The target was a 4'-phosphopantetheinyl transferase domain-containing protein from Thermodesulfobacteriota.

Target sequence: MMADGIHPRCPILGGRDTAFCSVSHDRRYVIAVAGNEEIGVDVEMVSDRVLKARHCYMKEEEMTLTETSPLGLVQASTRVWSIKEGVAKATDRPLAESWKRVKVNDIGQNRSRLAVEGTRYVAFHDTVDDHIFTMVKRES

Starting minibinder sequence: MRKKLSADELKPAHVLMFSKKEGMTDEEIDETVERIFKKIENGEAEYEEISEDEDKLPIRLFGDDDEFVIYKNFKLN

Computed backbone of the complex, before any changes:
Amino acid sequence: MMADGIHPRCPILGGRDTAFCSVSHDRRYVIAVAGNEEIGVDVEMVSDRVLKARHCYMKEEEMTLTETSPLGLVQASTRVWSIKEGVAKATDRPLAESWKRVKVNDIGQNRSRLAVEGTRYVAFHDTVDDHIFTMVKRES
Amino acid sequence: MRKKLSADELKPAHVLMFSKKEGMTDEEIDETVERIFKKIENGEAEYEEISEDEDKLPIRLFGDDDEFVIYKNFKLN
Repeated sequence: MMADGIHPRCPILGGRDTAFCSVSHDRRYVIAVAGNEEIGVDVEMVSDRVLKARHCYMKEEEMTLTETSPLGLVQASTRVWSIKEGVAKATDRPLAESWKRVKVNDIGQNRSRLAVEGTRYVAFHDTVDDHIFTMVKRES
Repeated sequence: MRKKLSADELKPAHVLMFSKKEGMTDEEIDETVERIFKKIENGEAEYEEISEDEDKLPIRLFGDDDEFVIYKNFKLN
């Protein structure tokens, strides 16, 4: 049931062009996306739990980005974590590979920039209550 | 007022965000997502706008047991 580049349970939206879907959920929310390009979504509750293992999922440069972010450490770190989850879902690869393959270059309230093995990607964020929703895709 | 939601209005990606019902299983979530996407695909989805935030355009789909909030225009630029 995993969302990937070809989703076994996701119907082709419109019967014509949809080939990719991604689903994420937590205790309270579901986010799902379908489209004709590689896409990944994630929902995360803002919480200091994301700080526990930063050394595992962040590169040194990303730690600096989160520590200097005007969003604050927890908010910025949640976005980095969520981006890496989104890439893992978009590529249907283990999350730990996403930690190595992804380099976040900029963290913003509504948009972040990253590279996946040198290819430019963009992440879009939205916030509802204390939850951050992230959608990542290849930069056009 | 009810409006029809078409796949063309969800360019270039179709984003659904909704609140989980208490006790909803992973299988029920997948079935709900699939059902909503099928309704959109078949031209059977009807909605009304419930927010003045035009960038997000949260909407409610009709015909389901519960109201869903769907963000039609997740900012993808």

All structures and binding outcomes described here were predicted by computer, not measured.

## Trial 1: K20W and D26Q

Where K20W and D26Q were made, the binder's predicted affinity fell below that of the starting design, the first incumbent. Binder K20, in the loop after the first strand, had lain against target R27 through V30 and hydrogen-bonded to the backbone of target D26 and R28. The binder's own D26, in the first helix, had hydrogen-bonded to target H25. The variant could not be placed reliably, so crowding by tryptophan was only a possible explanation.

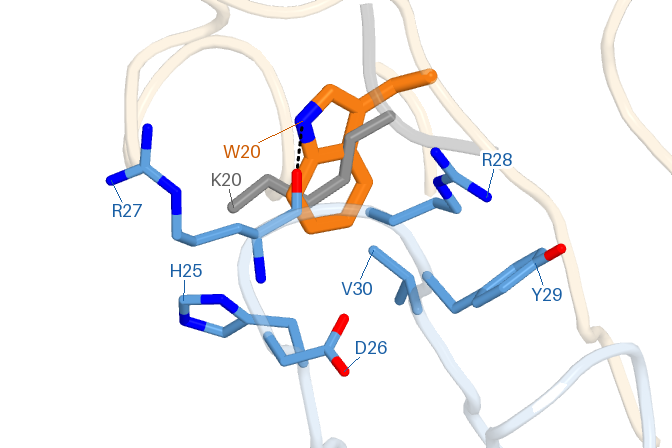
K20W beside target H25 through V30, with the old side chain in gray, the new one in orange and target residues in blue. Throughout, dashed lines are the polar contacts of just the one model drawn; the discussion ignores those that don't recur across predictions.

## Trial 2: E27Y and Y71F

Under E27Y and Y71F, computed affinity hardly moved, and the incumbent stayed. Helix position 27 had no lasting contact with the target as either residue. Position 71, in the binder's fourth strand, only grazed target D126 with or without its hydroxyl, so neither replacement had much to disturb.

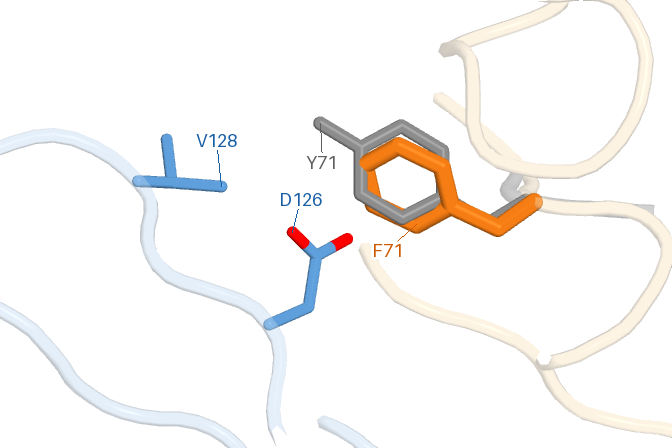
Y71F near target D126 and V128.

## Trial 3: K20F and Y71G

With K20F and Y71G in place, predicted binding was much weaker than for the incumbent. No dependable binding arrangement emerged. Phenylalanine lacked the amine that lysine could offer the backbone of target D26, while glycine, a poor strand former, may have loosened the binder's fold despite Y71's marginal contact.

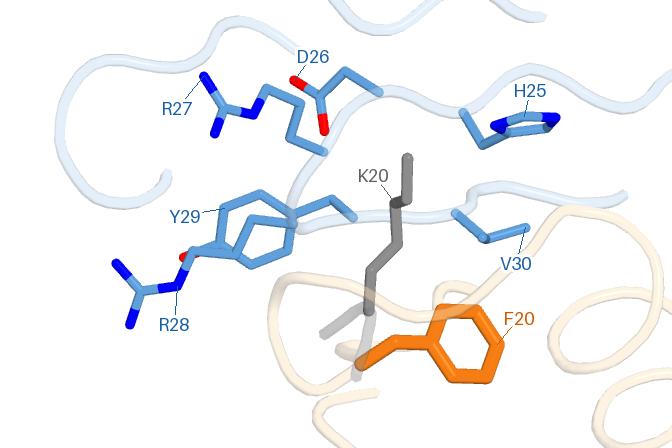
K20F beside target H25 through V30.

## Trial 4: V33F and E34N

The effect of V33F and E34N on predicted binding, judged against the incumbent, was a reduction. In the binder's helix, V33 had rested on target A32 and E34 on target P11. The variant's position on the target was uncertain, though a ring may have been too large for the space valine filled.

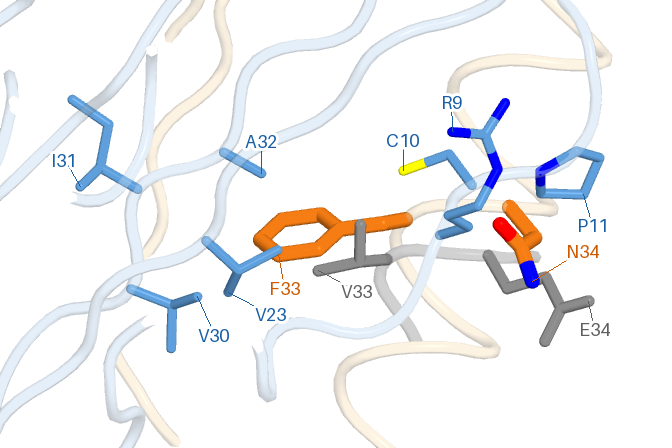
V33F and E34N near target P11, V23, V30 and A32.

## Trial 5: S19P and K20V

Where S19P and K20V were made, predicted affinity climbed sharply, and this design became the incumbent. At the end of the binder's first strand, S19 had only brushed target R28 and Y29, whereas proline packed against Y29. V20 gave up lysine's contacts with target D26 and V30 but kept the backbone hydrogen bond to R28 and the packing along R27 through Y29.

Binder M17 also reached target Y29, and L16 settled against target A32. Binder D26 traded its hydrogen bond with target H25 for packing, and H14 lost touch with target L13. Compact, conformationally restricted residues plausibly steadied the strand's end, though their separate contributions were unknown.

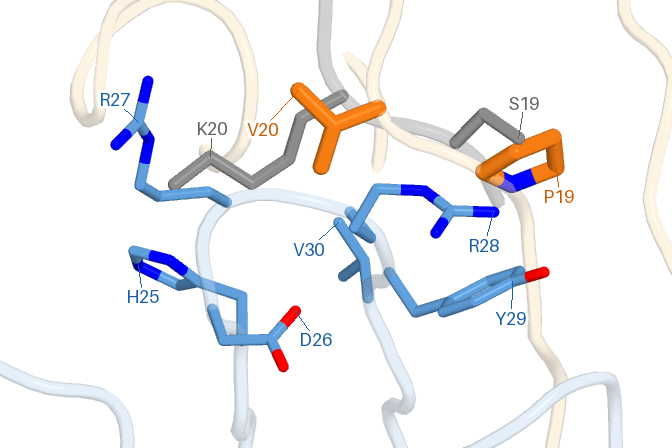
S19P and K20V beside target H25 through V30.

## Trial 6: E41F and Y71L

Under E41F and Y71L, computed affinity dropped far below the incumbent's. Binder E41, in the helix, had lain against target L13 and R16; phenylalanine met I12 and A34 instead. Binder Y71 had by now come to pack on target I31, D126 and M135 and hydrogen-bond to D126, and leucine kept none of this. The binder shifted, and a new salt bridge from its K72 to target D126 evidently did not compensate.

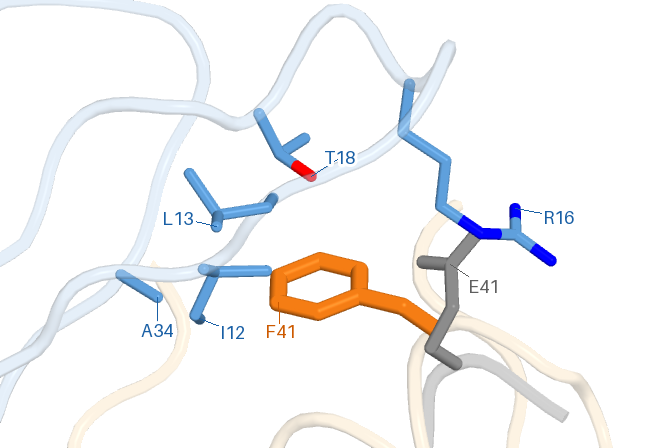
E41F among target I12, L13, R16, T18 and A34.

## Trial 7: L16Y and K75N

With L16Y and K75N in place, modelled binding was far weaker than for the incumbent. Binder L16 had paired with the backbone of target A32 and packed against that residue, while K75, near the binder's C-terminus, had only skimmed target R111 and F124. No trustworthy complex was obtained. Tyrosine in the middle of the pairing strand seemed the likelier cause.

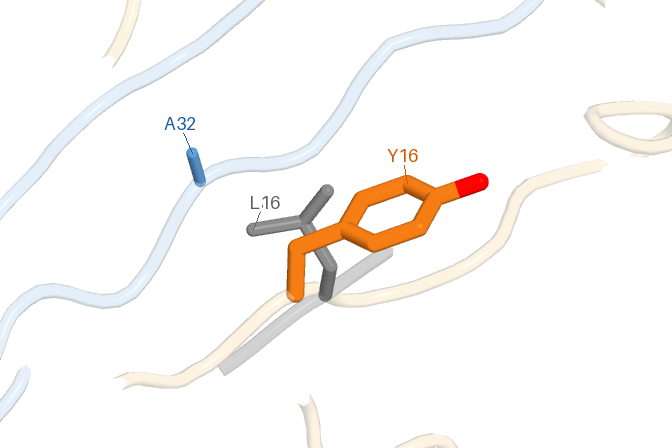
L16Y beside target A32.

## Trial 8: F18W and E41D

The predicted effect of F18W and E41D was to weaken binding relative to the incumbent. In the binder's first strand, W18 preserved phenylalanine's backbone bond and packing with target V30 and also reached A32. D41 stayed against target L13 and formed a salt bridge with R16. Despite these and other gains, binder L16 lost its packing on target A32, and H14 its side-chain contacts with target A34. The larger ring may have displaced its neighbours.

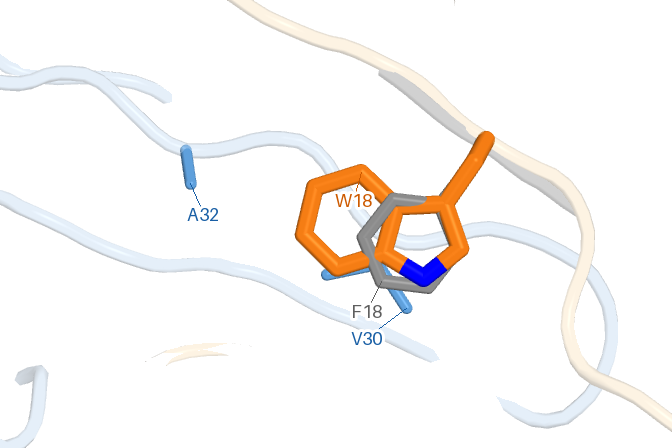
F18W beside target V30 and A32.

## Trial 9: D26H and V33W

Where D26H and V33W were made, predicted affinity fell steeply. These binder helix positions had rested on target H25 and A32 respectively, and the variant could not be positioned with confidence. As in trial 4, an aromatic residue at 33 accompanied a loss, suggesting limited room between the helix and the target's sheet.

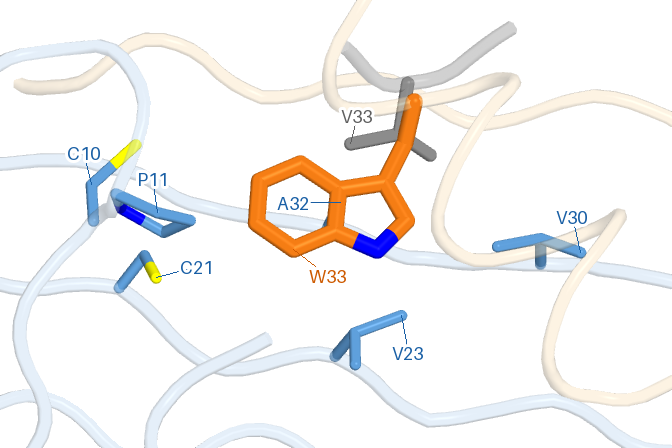
V33W near target P11, C21, V23, V30 and A32.

## Trial 10: H14D and F18L

Under H14D and F18L, expected affinity moved a long way downward. Both positions lay in the binder's pairing strand, with H14 bonded to and packed against target A34, and F18 likewise against V30. No reliable complex was predicted. Aspartate is poorly suited to strands and leucine covers less surface than phenylalanine, so either could have weakened the pairing.

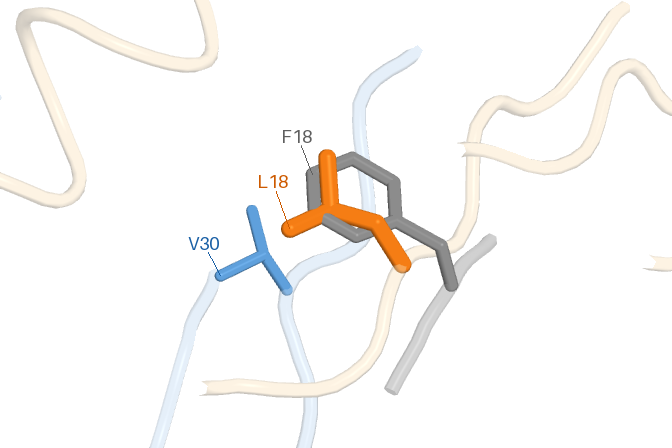
F18L beside target V30.

## Trial 11: V20K and F74L

With V20K and F74L in place, predicted binding was weaker than for the incumbent. The restored lysine regained its hydrogen bond to the backbone of target D26 and reached V30, but left R27. In the binder's terminal loop, F74 had spread across target I39, F124, M135 and K137, while leucine touched only M135. Reduced coverage of this largely hydrophobic patch offered one explanation.

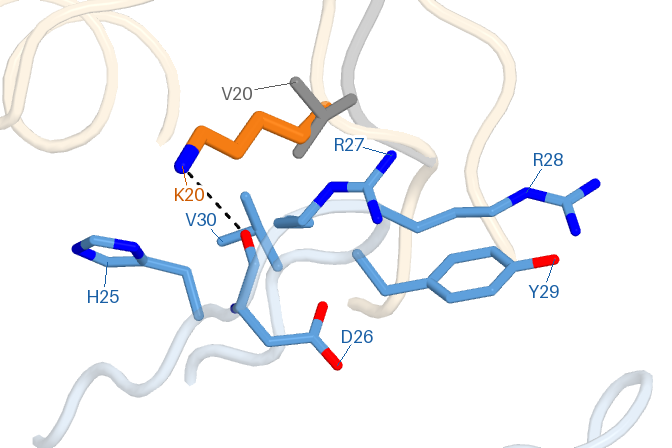
V20K beside target H25 through V30.

## Trial 12: L16F and D26L

The effect of L16F and D26L on computed binding was a large reduction from the incumbent. Binder F16 retained the backbone bond to target A32 but lost leucine's packing there, while L26 still lay against target H25. The binder shifted, and its M17 parted from target Y29. A rigid ring at 16 may have fitted poorly beside the paired strands.

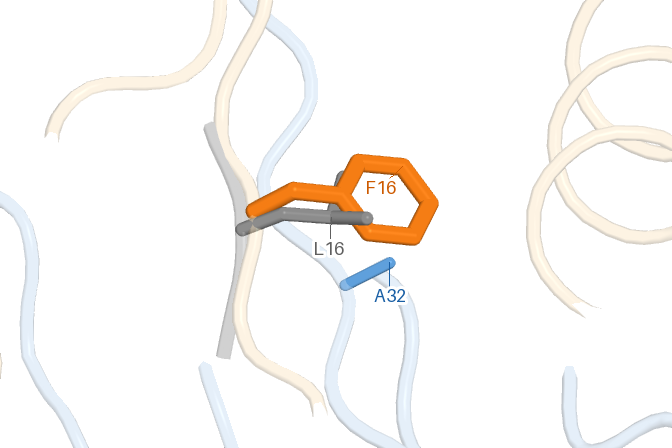
L16F beside target A32.

## Trial 13: V15M and D26P

Where V15M and D26P were made, predicted affinity declined greatly. V15, in the binder's first strand, had nestled among target I31, V33, V41 and M135; methionine no longer touched V41. Binder P26 had no persistent contact with target H25. Losing a branched, strand-favoring side chain could have mattered, as could putting proline in the helix.

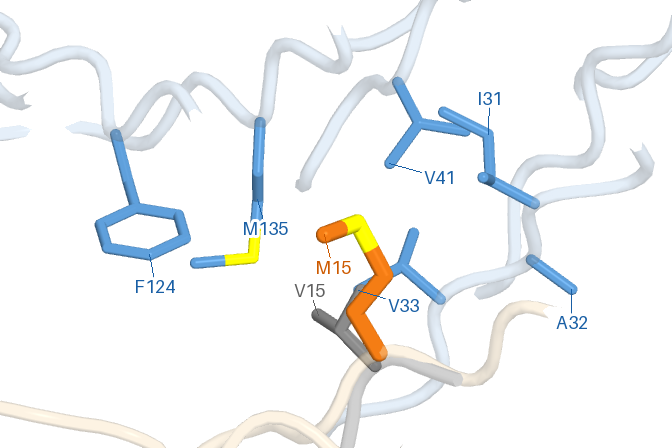
V15M among target I31, V33, V41, F124 and M135.

## Trial 14: D26E and P58K

Under D26E and P58K, predicted affinity moved upward, and this design became the incumbent, retaining S19P and K20V. Binder E26 packed on target H25 as aspartate had. Position 58, in the third strand, made no steady target contact before or after. Nearby, binder D55 gained a salt bridge with target R111, while H14 lost its side-chain contacts with target A34 and L16 its packing on A32.

The contacts at the replaced positions did not explain the gain. Glutamate suits a helix better than aspartate, and removing proline may have relaxed the strand, so the benefit was possibly indirect.

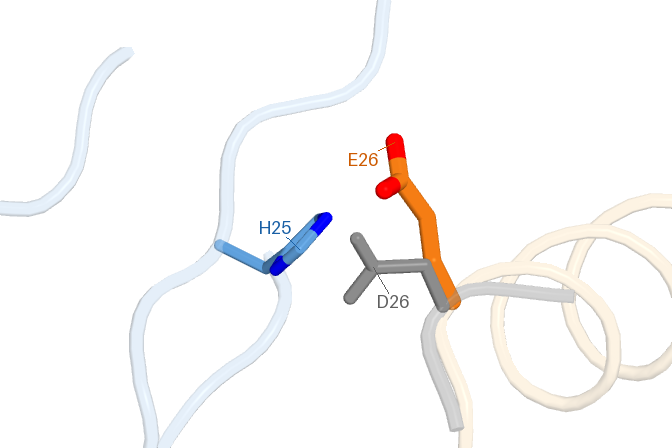
D26E beside target H25.

## Trial 15: P12T and V20K

With P12T and V20K in place, modelled binding was weaker than for the new incumbent. Binder P12, just before the first strand, had made a backbone hydrogen bond with target N36 and packed on E37; threonine merely brushed E37. Binder V15 also lost contact with target I39. K20 added contacts with target D26 and V30, but for a second time its return accompanied a decline, hinting that valine suited this position better.

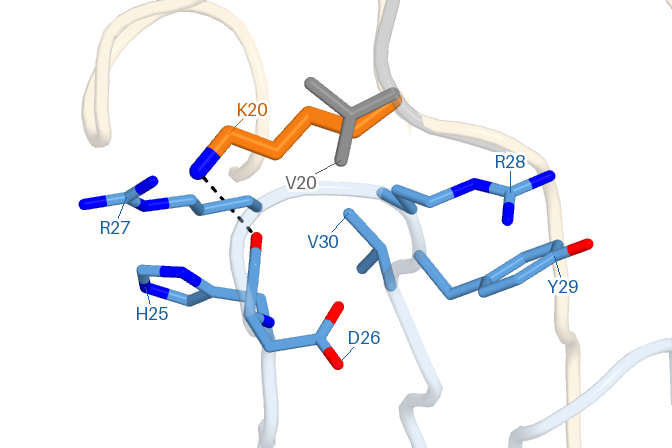
V20K alongside target H25 through V30.

## Trial 16: F37I and Y71F

The effect of F37I and Y71F on predicted binding was a large loss against the incumbent. From the binder's helix, F37 had spanned target A32 through A34, whereas isoleucine reached only A34. F71 still touched target D126 but lost the hydrogen bond and the packing on M135. A new salt bridge from binder K58 to target D126 did not offset these changes. Y71F had been tolerated in trial 2, but the hydroxyl had no bond to lose then, so either replacement could have contributed here.

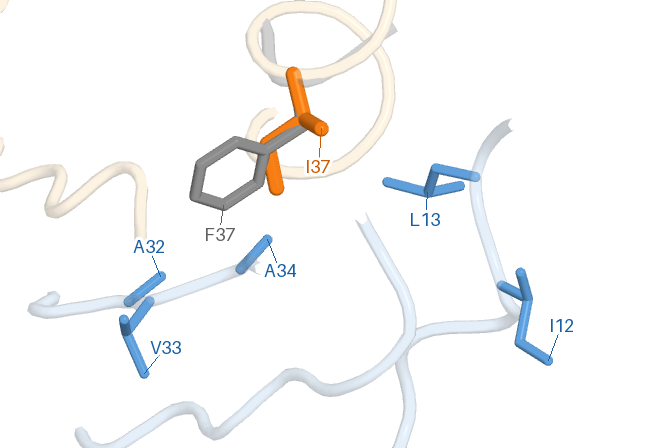
F37I near target I12, L13 and A32 through A34.

## Trial 17: V20L and F37V

Where V20L and F37V were made, expected affinity sank far below the incumbent's. The variant had no well-defined placement. Valine at binder position 37 was probably too small to cover target A32 through A34, consistent with the preceding trial. Leucine's effect at 20, beside target R27 through Y29, could not be separated from that.

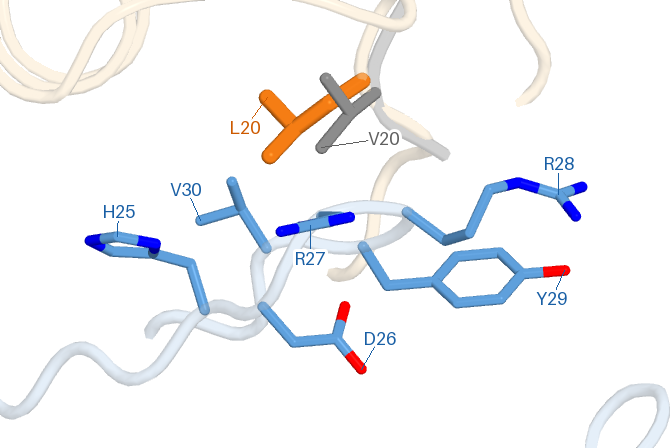
V20L beside target H25 through V30.

## Trial 18: L16Y and E41A

Under L16Y and E41A, computed affinity fell well below the incumbent's. Binder Y16 kept the backbone bond to target A32. A41 touched target L13 but could not reproduce the salt bridge that glutamate by then made with R16, and the binder shifted. The lost charge pair may have mattered, although every variant with an aromatic residue at 16 had fared much worse.

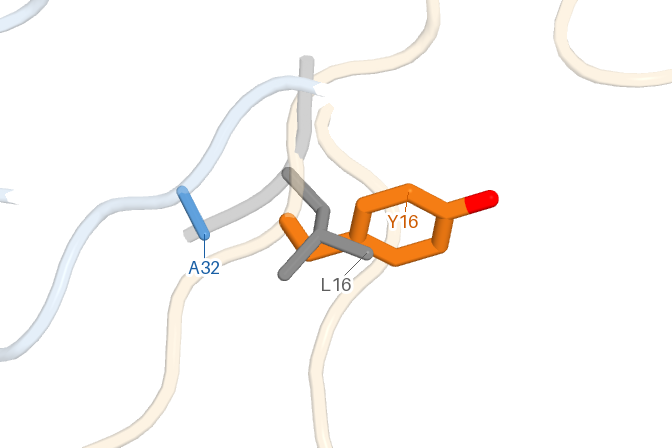
L16Y next to target A32.

## The final design and what the target favors

The best design came from trial 14 and carried S19P, K20V, D26E and P58K. It had a confidently modelled interface and was predicted to bind much more strongly than the starting design.

Final sequence: MRKKLSADELKPAHVLMFPVKEGMTEEEIDETVERIFKKIENGEAEYEEISEDEDKLKIRLFGDDDEFVIYKNFKLN

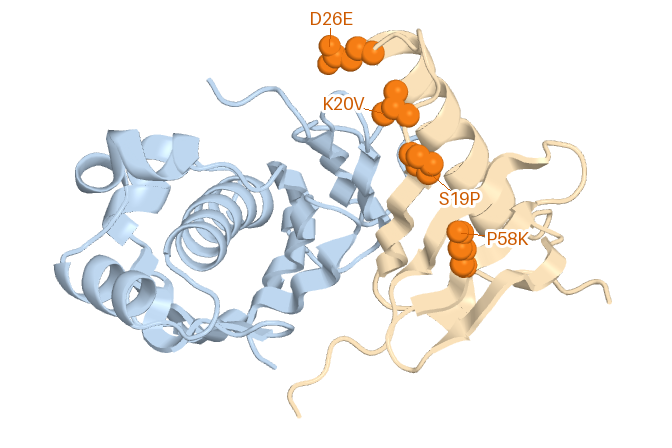
The final complex, with the target in pale blue, the binder in pale orange and side chains that differ from the start as orange spheres.

Because replacements came in pairs, preferences at single positions remained inferences. The predictions favored a binder strand paired along the target's sheet, with backbone hydrogen bonds from binder H14, L16 and F18 to target A34, A32 and V30. Hydrophobic V15 and M17 covered the surface around target I31. Compact residues suited the strand's ends: P12 by target N36 and E37, and P19 and V20 by target R27 through Y29.

On the binder's helix, the predictions favored glutamate at 26 against target H25, a small hydrophobic residue at 33, a broad ring at 37 over target A32 through A34, and glutamate at 41 facing target R16. Farther along, binder D55 and K56 supplied opposite charges to target R111 and D126, Y71 hydrogen-bonded to D126, and F74 covered target F124 and M135.

The predictions argued against aromatic residues at binder positions 16, 20 and 33, against smaller side chains at 37, 71 and 74, and against changing V15 or F18. Added salt bridges were no guarantee of improvement when the surrounding packing suffered.